Reshaping a minibinder against a carboxymuconolactone decarboxylase-like protein

The surface our binder covers is mostly helical, a patch of aromatic and aliphatic side chains with polar and charged ones among them. It belongs to a bacterial carboxymuconolactone decarboxylase-like domain-containing protein. Nothing here is measured in an experiment: structures and binding effects alike are computational predictions.

Here is the target: MTSDLFNSDGYQDRQKWDLGAWPEMYDRLKELRMTVFTAEPGLQLNLMVFTIASQAAGCRHCTAHGAYGLANFGVPIAKVQALWEFADSPMFSPRERAALSFAAAAGSTPRSVTPEHHAELRSHFSDAEVRTLLSAASIAGFMNTYNDSLATVTDQASVDWASQYLAPLGWDVGKHVGQRHEQRLQGPPGT

And here is our starting minibinder, 65 residues long: DEEEEEEEKLLPSFYFFFDEDDVKKIFKYLKSVKSPDDIDFSELGVDNKDQEKIVKFIYEIFKGR

Predicted structure:
């Protein structure tokens, strides 16, 4: 067998498996996420921005974690599944659409944020709230690059959840699959 | 088993904010709490208001089930 499903020694925190060798960076990243995601306009919208930006960047790992996090933090499954239809779905207010339109543009390659995105944001959000939304999208970019570059193995709980609720919408785990015992000793799987 | 599955479903979301050992401690403690007003944050080593918000979110989701 050339691969394991997932590391059974079980770093449930996939970033600790990688960044644990650099404790200061690991701690600072958690502190940054804590500060940004708990700020106004609030955890749910901030995490929606993270999730949309991650999907726009093509990070399957971060998309699964973002969407699963939305469900875990109280967003109804139907709304999570409608997230990629935010422009047309009645489940999203004009305020939410402004933030998500920005997030999609901020996460795209090449990035496509325009003055119109900022105008829409400022029509719905305070200056402080706009900084939060920019920061949530920026954290997505950081984590998307890091996890995609390492092909970070997505934990089984997130894979199972995303396979049930996101795969009908086109999501798949891609290269973020586990390898066997060799992967545990050598780090994340190669891309 | 069912309780262990519940913990697994929530762990990735907790790790966004907390170290692995802290997540286990928080989850274990919250099983014994009857109301969000009864949470003793000093018992958890939580003295940051942002951390308190996340712990309360975890409580509401876990206990609301």
């Amino acid at each position: 067998m050339t691969s394991d499903l997932f590391n059974s020694d079980g770093y449930q925190d996939r970033q600790k498996w990688d960044l644990g060798a650099w404790p200061e960076m690991y701690d600072r990243l958690k502190e940054l996420r804590m500060t940004v995601f708990t700020a106004e306009p609030g955890l749910q919208l901030n995490l929606m921005v993270f999730t949309i930006a991650s999907q726009a960047a093509g990070c399957r790992h971060c998309t699964a974690h973002g969407a699963y996090g939305l469900a875990n933090f109280g967003v109804p499954i139907a709304k999570v599944q409608a997230l990629w239809e935010f422009a047309d779905s009645p489940m999203f207010s004009p305020r939410e659409r402004a933030a998500l339109s920005f997030a999609a543009a901020a996460g795209s390659t090449p990035r496509s944020v325009t003055p119109e995105h900022h105008a829409e944001l400022r029509s719905h959000f305070s200056d402080a709230e706009v900084r939060t939304l920019l920061s949530a999208a920026s954290i997505a970019g950081f984590m998307n690059t890091y996890n995609d570059s390492l092909a970070t193995v997505t934990d089984q709980a997130s894979v199972d959840w995303a396979s049930q609720y996101l795969a009908p919408l086109g999501w798949d785990v891609g290269k973020h699959v586990g390898q066997r015992h060799e992967q545990r000793l050598q780090g994340p799987p190669g891309t | 088993d069912e309780e262990e599955e519940e913990e697994e479903k929530l762990l990735p979301s907790f790790y966004f904010f907390f170290d692995e050992d802290d997540v286990k401690k928080i989850f274990k403690y919250l099983k014994s709490v009857k109301s969000p007003d009864d949470i003793d944050f000093s018992e958890l080593g939580v003295d940051n208001k942002d951390q308190e918000k996340i712990v309360k979110f975890i409580y509401e989701i876990f206990k609301g089930r």

The binder approaches with its first and third helices. From the first, F16 lies against the target's R33, F37, F50 and M143, and F17 against its R33, M34, F37, L43 and F73. Earlier in that helix, binder residues 9 to 13 meet the target's Y68, N72 and D155. The third helix runs past the target's M34, T38, L43 and F73. Each design edits the best design so far, initially this starting sequence.

We begin with F16M+D50R, and according to the prediction, this variant binds the target worse than the starting design. The binder's F16 has a ring among hydrophobic target residues, and its D50 hydrogen-bonds to the target's T38. With a flexible methionine and a reversed charge in their places, the complex cannot be modelled reliably, so we cannot say which edit matters. We keep the starting sequence.

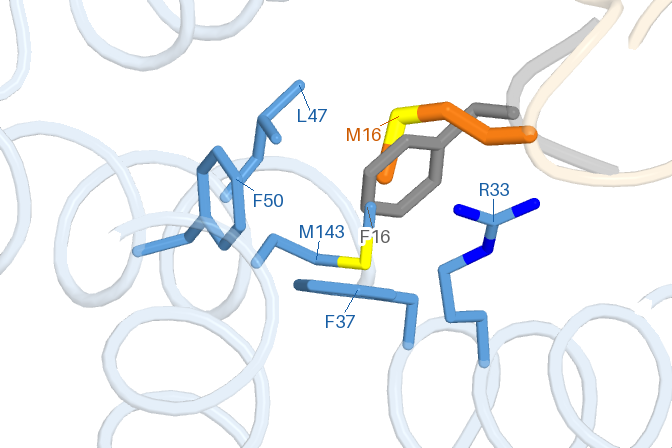
F16M beside the target's R33, F37, F50 and M143, with the old side chain gray, the new one orange and target residues blue. Throughout, dashed lines are the polar contacts of just the one model drawn; the text follows the consensus of the predictions, so the two can differ.

Applied to this binder, Y15S+I54L is predicted to be beneficial for binding. Y15 only grazes the target's R33, and serine likewise just brushes K30 and R33. In the third helix, position 54 trades isoleucine's contact with the target's T38 for leucine's with M34. Leucine branches farther from the backbone and may fit that methionine better, though the two edits share the credit. Both go forward as the best design so far.

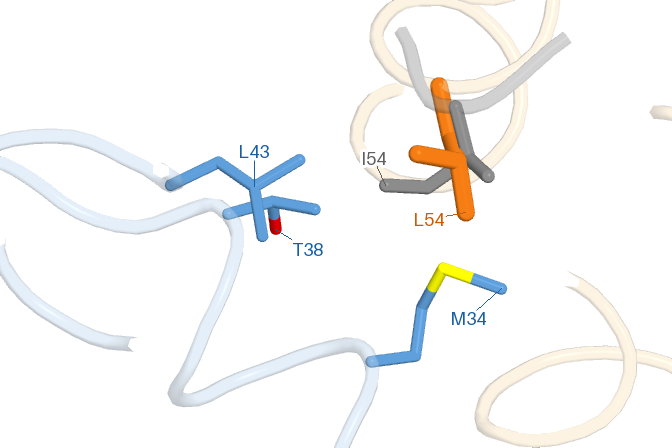
I54L with the target's M34, T38 and L43.

Carrying K9V+P12R, the binder is predicted to be greatly impaired relative to the best design so far. K9 hydrogen-bonds through the backbone with the target's Y68, and P12 rests against its D155. You might expect arginine to pair with that aspartate, but no dependable binding arrangement emerges. Perhaps this spot suits proline's compact, rigid ring, although the valine could also be responsible.

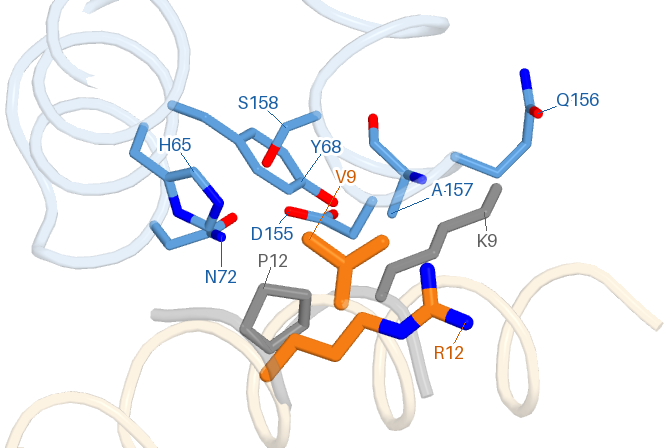
K9V+P12R, laid onto the earlier pose, near the target's Y68, N72 and D155.

The F17D+L54V variant, set against the best design so far, is computed to be a much weaker binder, and its position on the target is uncertain. F17 sits among the target's M34, F37, L43 and F73, where aspartate would presumably pay heavily to bury its charge. Valine also shortens the side chain that reaches the target's M34 from position 54.

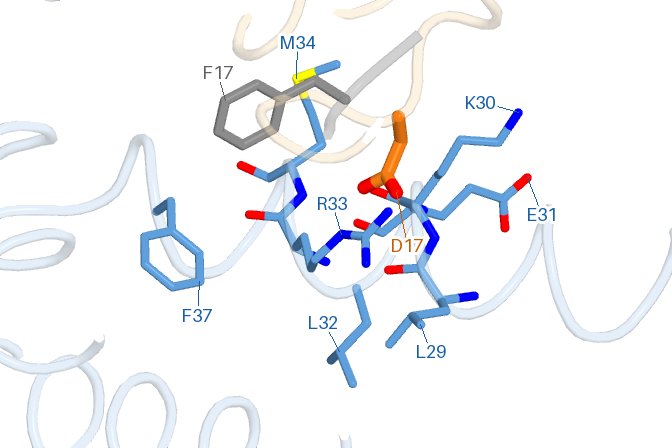
F17D, laid onto the earlier pose, with the target's R33, M34 and F37.

Introduced into the binder, F16M+F18G gives a predicted affinity that is badly compromised. M16 keeps the backbone hydrogen bond with the target's R33, but touches H65 instead of F37, F50 and M143. In the loop after the first helix, glycine gives up F18's contact with the target's M34 and merely skims K30. The binder's P12 also leaves D155, and its D19 loses a salt bridge to K30. The likely cost is the hydrophobic surface those two rings covered.

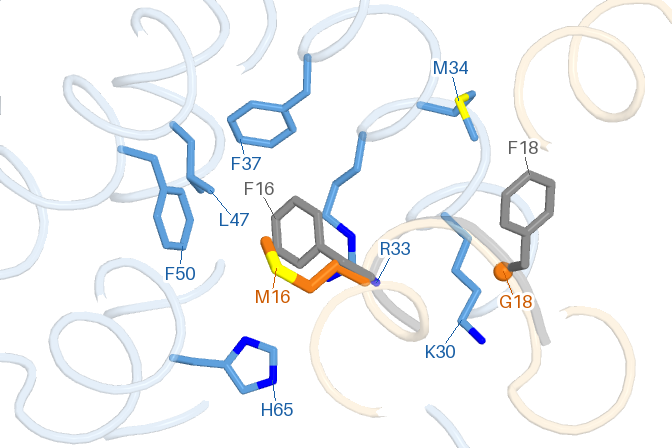
F16M+F18G with the target's K30, R33, M34, F37, F50 and H65.

According to the prediction, P12R+F16K binds worse than the best design so far. R12 finds no lasting partner, while K16 leaves phenylalanine's hydrophobic site to lie against the target's H65 and form a salt bridge with D155. The whole binder shifts: K9 moves from the target's Y68 to N72, and F17 loses M34 while picking up L47. A new salt bridge, it seems, does not repay what is given up.

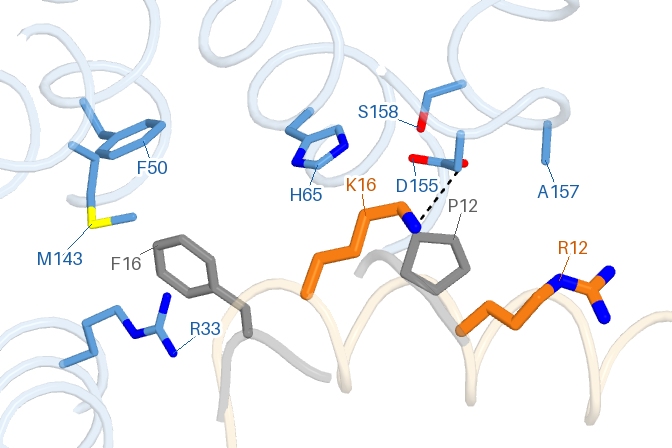
P12R+F16K with the target's R33, F50, H65, M143 and D155.

For P12N+S13Y+D19E+L54M, the predicted effect on binding is strongly detrimental. The binder's small S13 hydrogen-bonds to the target's N72 and nestles against F73, so tyrosine may be too bulky there. The other edits replace the proline beside D155, lengthen the acid that pairs with K30, and alter the side chain against M34. With no trustworthy model of the complex, we cannot separate their effects.

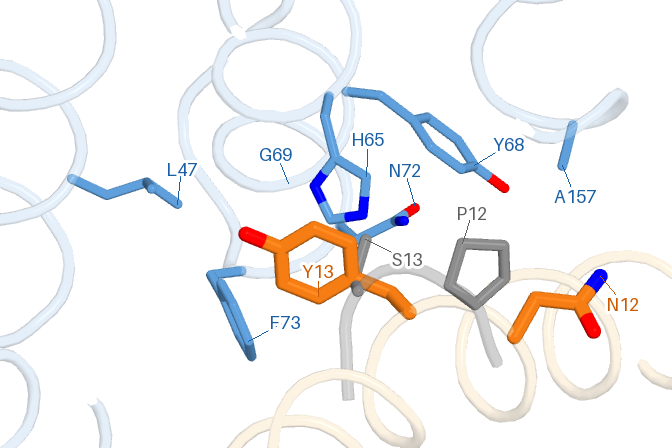
P12N+S13Y near the target's Y68, G69, N72 and F73.

With L10H+F17Q+L54M+I61L, the binder is far poorer in predicted binding than the best design so far, and cannot be placed with any certainty. The binder's L10 touches the target's N72, L54 its M34, and I61 its F73. My main suspect, though, is position 17: glutamine carries no charge, but it still puts a polar amide where a ring meets several hydrophobic target residues.

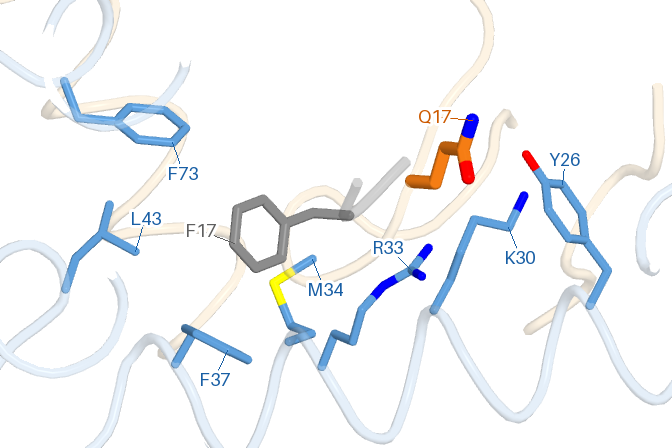
F17Q, laid onto the earlier pose, with the target's R33, M34, F37, L43 and F73.

The F14E+F16L+F17W+F18Y variant is modelled as a much weaker binder than the best design so far, with no reliable docking position. Glutamate replaces the ring that touches the target's F73. The other edits keep much of the hydrophobic character but change the shapes that meet the target's M34, F37 and F50. Fit may matter as much as greasiness, though the new charge alone might explain the loss.

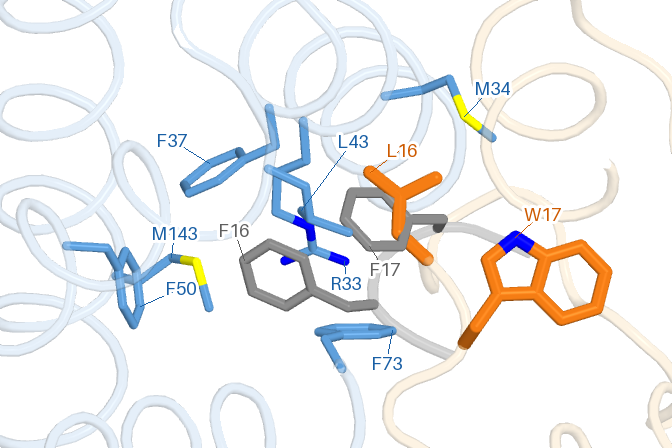
F16L+F17W, laid onto the earlier pose, with the target's M34, F37, L43, F50 and M143.

Introducing K9W+F16G+F18E+L54T sharply lowers the predicted affinity, and the complex is again poorly defined. Glycine removes the ring lying against the target's F37, F50 and M143. Glutamate and threonine put polar groups where F18 and L54 cover its M34, and tryptophan adds bulk beside its Y68. Any of these could plausibly hurt.

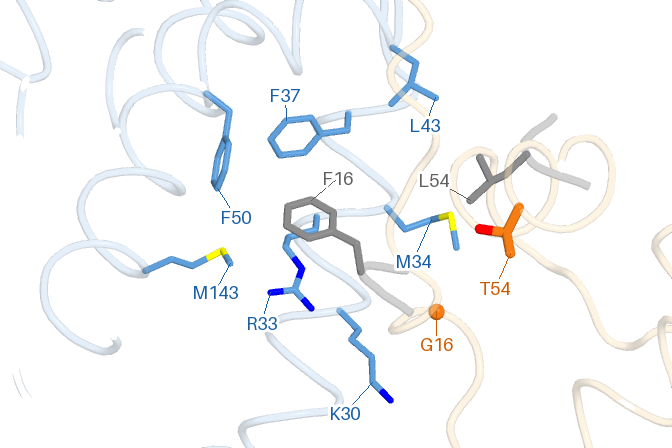
F16G+L54T, laid onto the earlier pose, with the target's M34, F37, F50 and M143.

The prediction has P12A+F16Q binding worse than the best design so far. Alanine does not hold proline's contact with the target's D155. Q16 keeps the backbone bond with R33, but turns to the target's H65 and hydrogen-bonds there. The binder shifts, K9 exchanging Y68 for N72 and F17 losing L43. So methionine, lysine and glutamine have all ended up at H65, which suggests that a flexible chain cannot stand in for this ring.

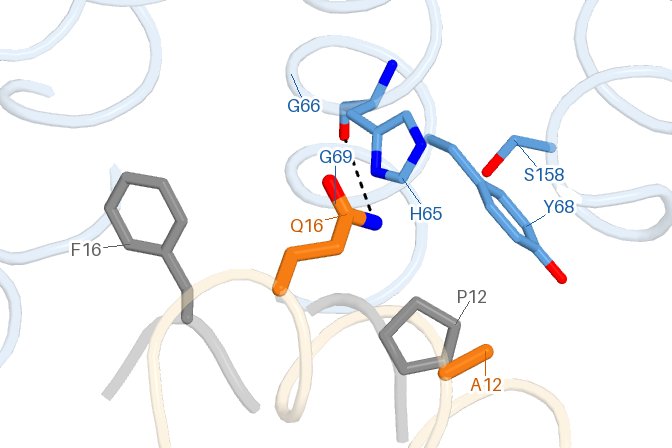
P12A+F16Q, with the old binder laid onto the new pose, near the target's H65, Y68 and G69.

Applied to this binder, P12K+F14H+F17W+F18V is expected to be very harmful to binding. F16 stays, but the residues that meet the target's D155, F73 and M34 change, and no convincing complex results. Tryptophan may be too large for the space F17 occupies, but both designs that try it also alter positions 14 and 18, so that remains a guess.

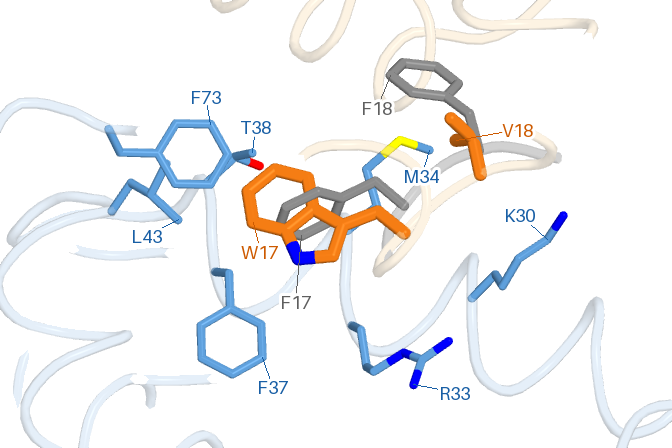
F17W+F18V with the target's R33, M34, F37, L43 and F73.

Carrying K9L+P12L, the binder is severely impaired in computed binding relative to the best design so far, and its placement is unreliable. Every phenylalanine is intact, so the trouble presumably starts near the target's Y68, N72 and D155. That edge is fairly polar, and leucine offers it no side-chain hydrogen bonds. Proline's shape may also be missed.

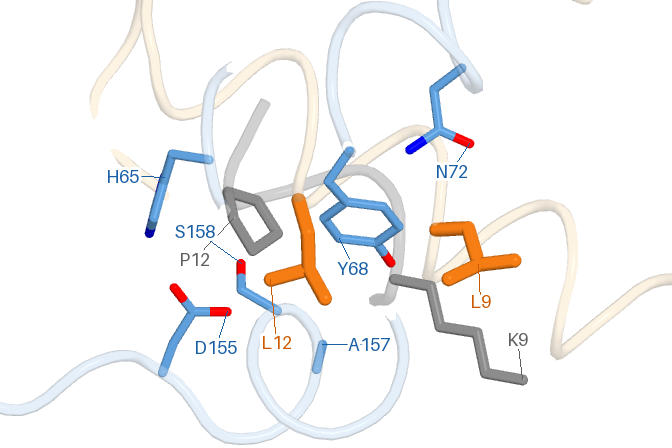
K9L+P12L with the target's Y68, N72 and D155.

The K9R+D50R variant, set against the best design so far, is predicted to be a stronger binder. Where lysine has just its backbone bond with the target's Y68, R9 keeps that bond, lies against Y68, and adds backbone and side-chain hydrogen bonding with N72. Arginine's flat, donor-rich tip seems well suited to that pair. The binder's D50, by now only brushing the target, becomes an arginine resting on M34 and T35. D50R also appeared in our opening design, so F16M may have been the problem there. Both arginines go forward, with neither tested alone.

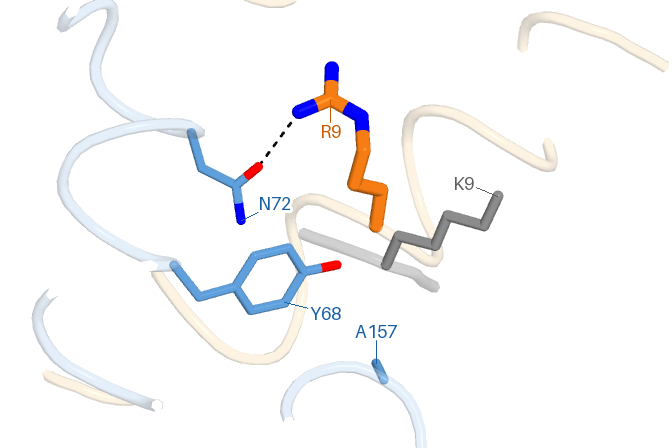
K9R with the target's Y68, N72 and A157.

Introduced into this new binder, D19S+L54M+F62Y+R65Q gives a predicted affinity that is improved. Serine gives up the salt bridge with the target's K30, but also removes a negative charge close to its D27. M54 stays on the target's M34 without the T38 contact that leucine makes in the preceding design. Binder positions 62 and 65 make no lasting target contact before or after. Elsewhere, the binder's R50 gains a hydrogen bond to T35, and its Q51 leaves M34. These mixed changes do not clearly explain the gain. All four edits are kept.

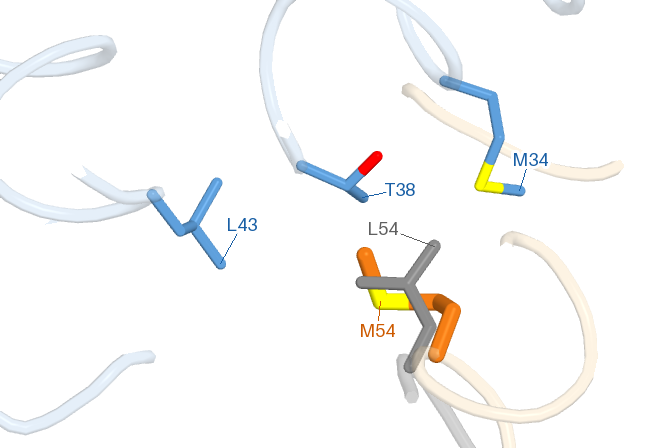
L54M with the target's M34, T38 and L43.

That gives us the best design overall, carrying K9R+Y15S+D19S+D50R+L54M+F62Y+R65Q. It is predicted to bind far better than the start, with a confidently modelled interface.

Its sequence is: DEEEEEEERLLPSFSFFFSEDDVKKIFKYLKSVKSPDDIDFSELGVDNKRQEKMVKFIYEIYKGQ

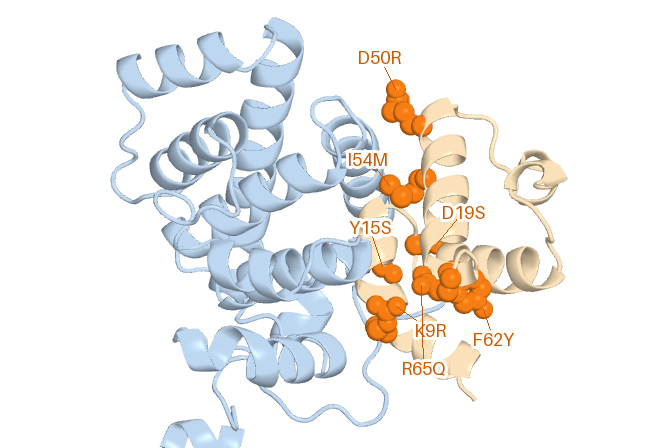
The whole final complex, with the target pale blue, the binder pale orange, and side chains that differ from the start as orange spheres.

So what does this target want from a binder? The predictions favor phenylalanine at binder position 16, against the target's F37, F50 and M143, and at 17, against its M34, F37, L43 and F73. Around that core, they favor keeping hydrophobic cover: the binder's F14, F57 and I61 on the target's F73, and F18 with a leucine or methionine at 54 on its M34. At the edges, they favor proline at 12 beside the target's D155, a small serine at 13 bonding to N72, and arginines at 9 and 50 that can both lie against the surface and hydrogen-bond, to N72 and T35 respectively.

They disfavor polar, charged or differently shaped replacements for the core rings, hydrophobic substitutes at 9, and giving up P12, even for a positive charge near D155. Because the edits always came in groups, these preferences are inferences, and the best supported is to leave F16, F17 and P12 in place while refining the contacts around them.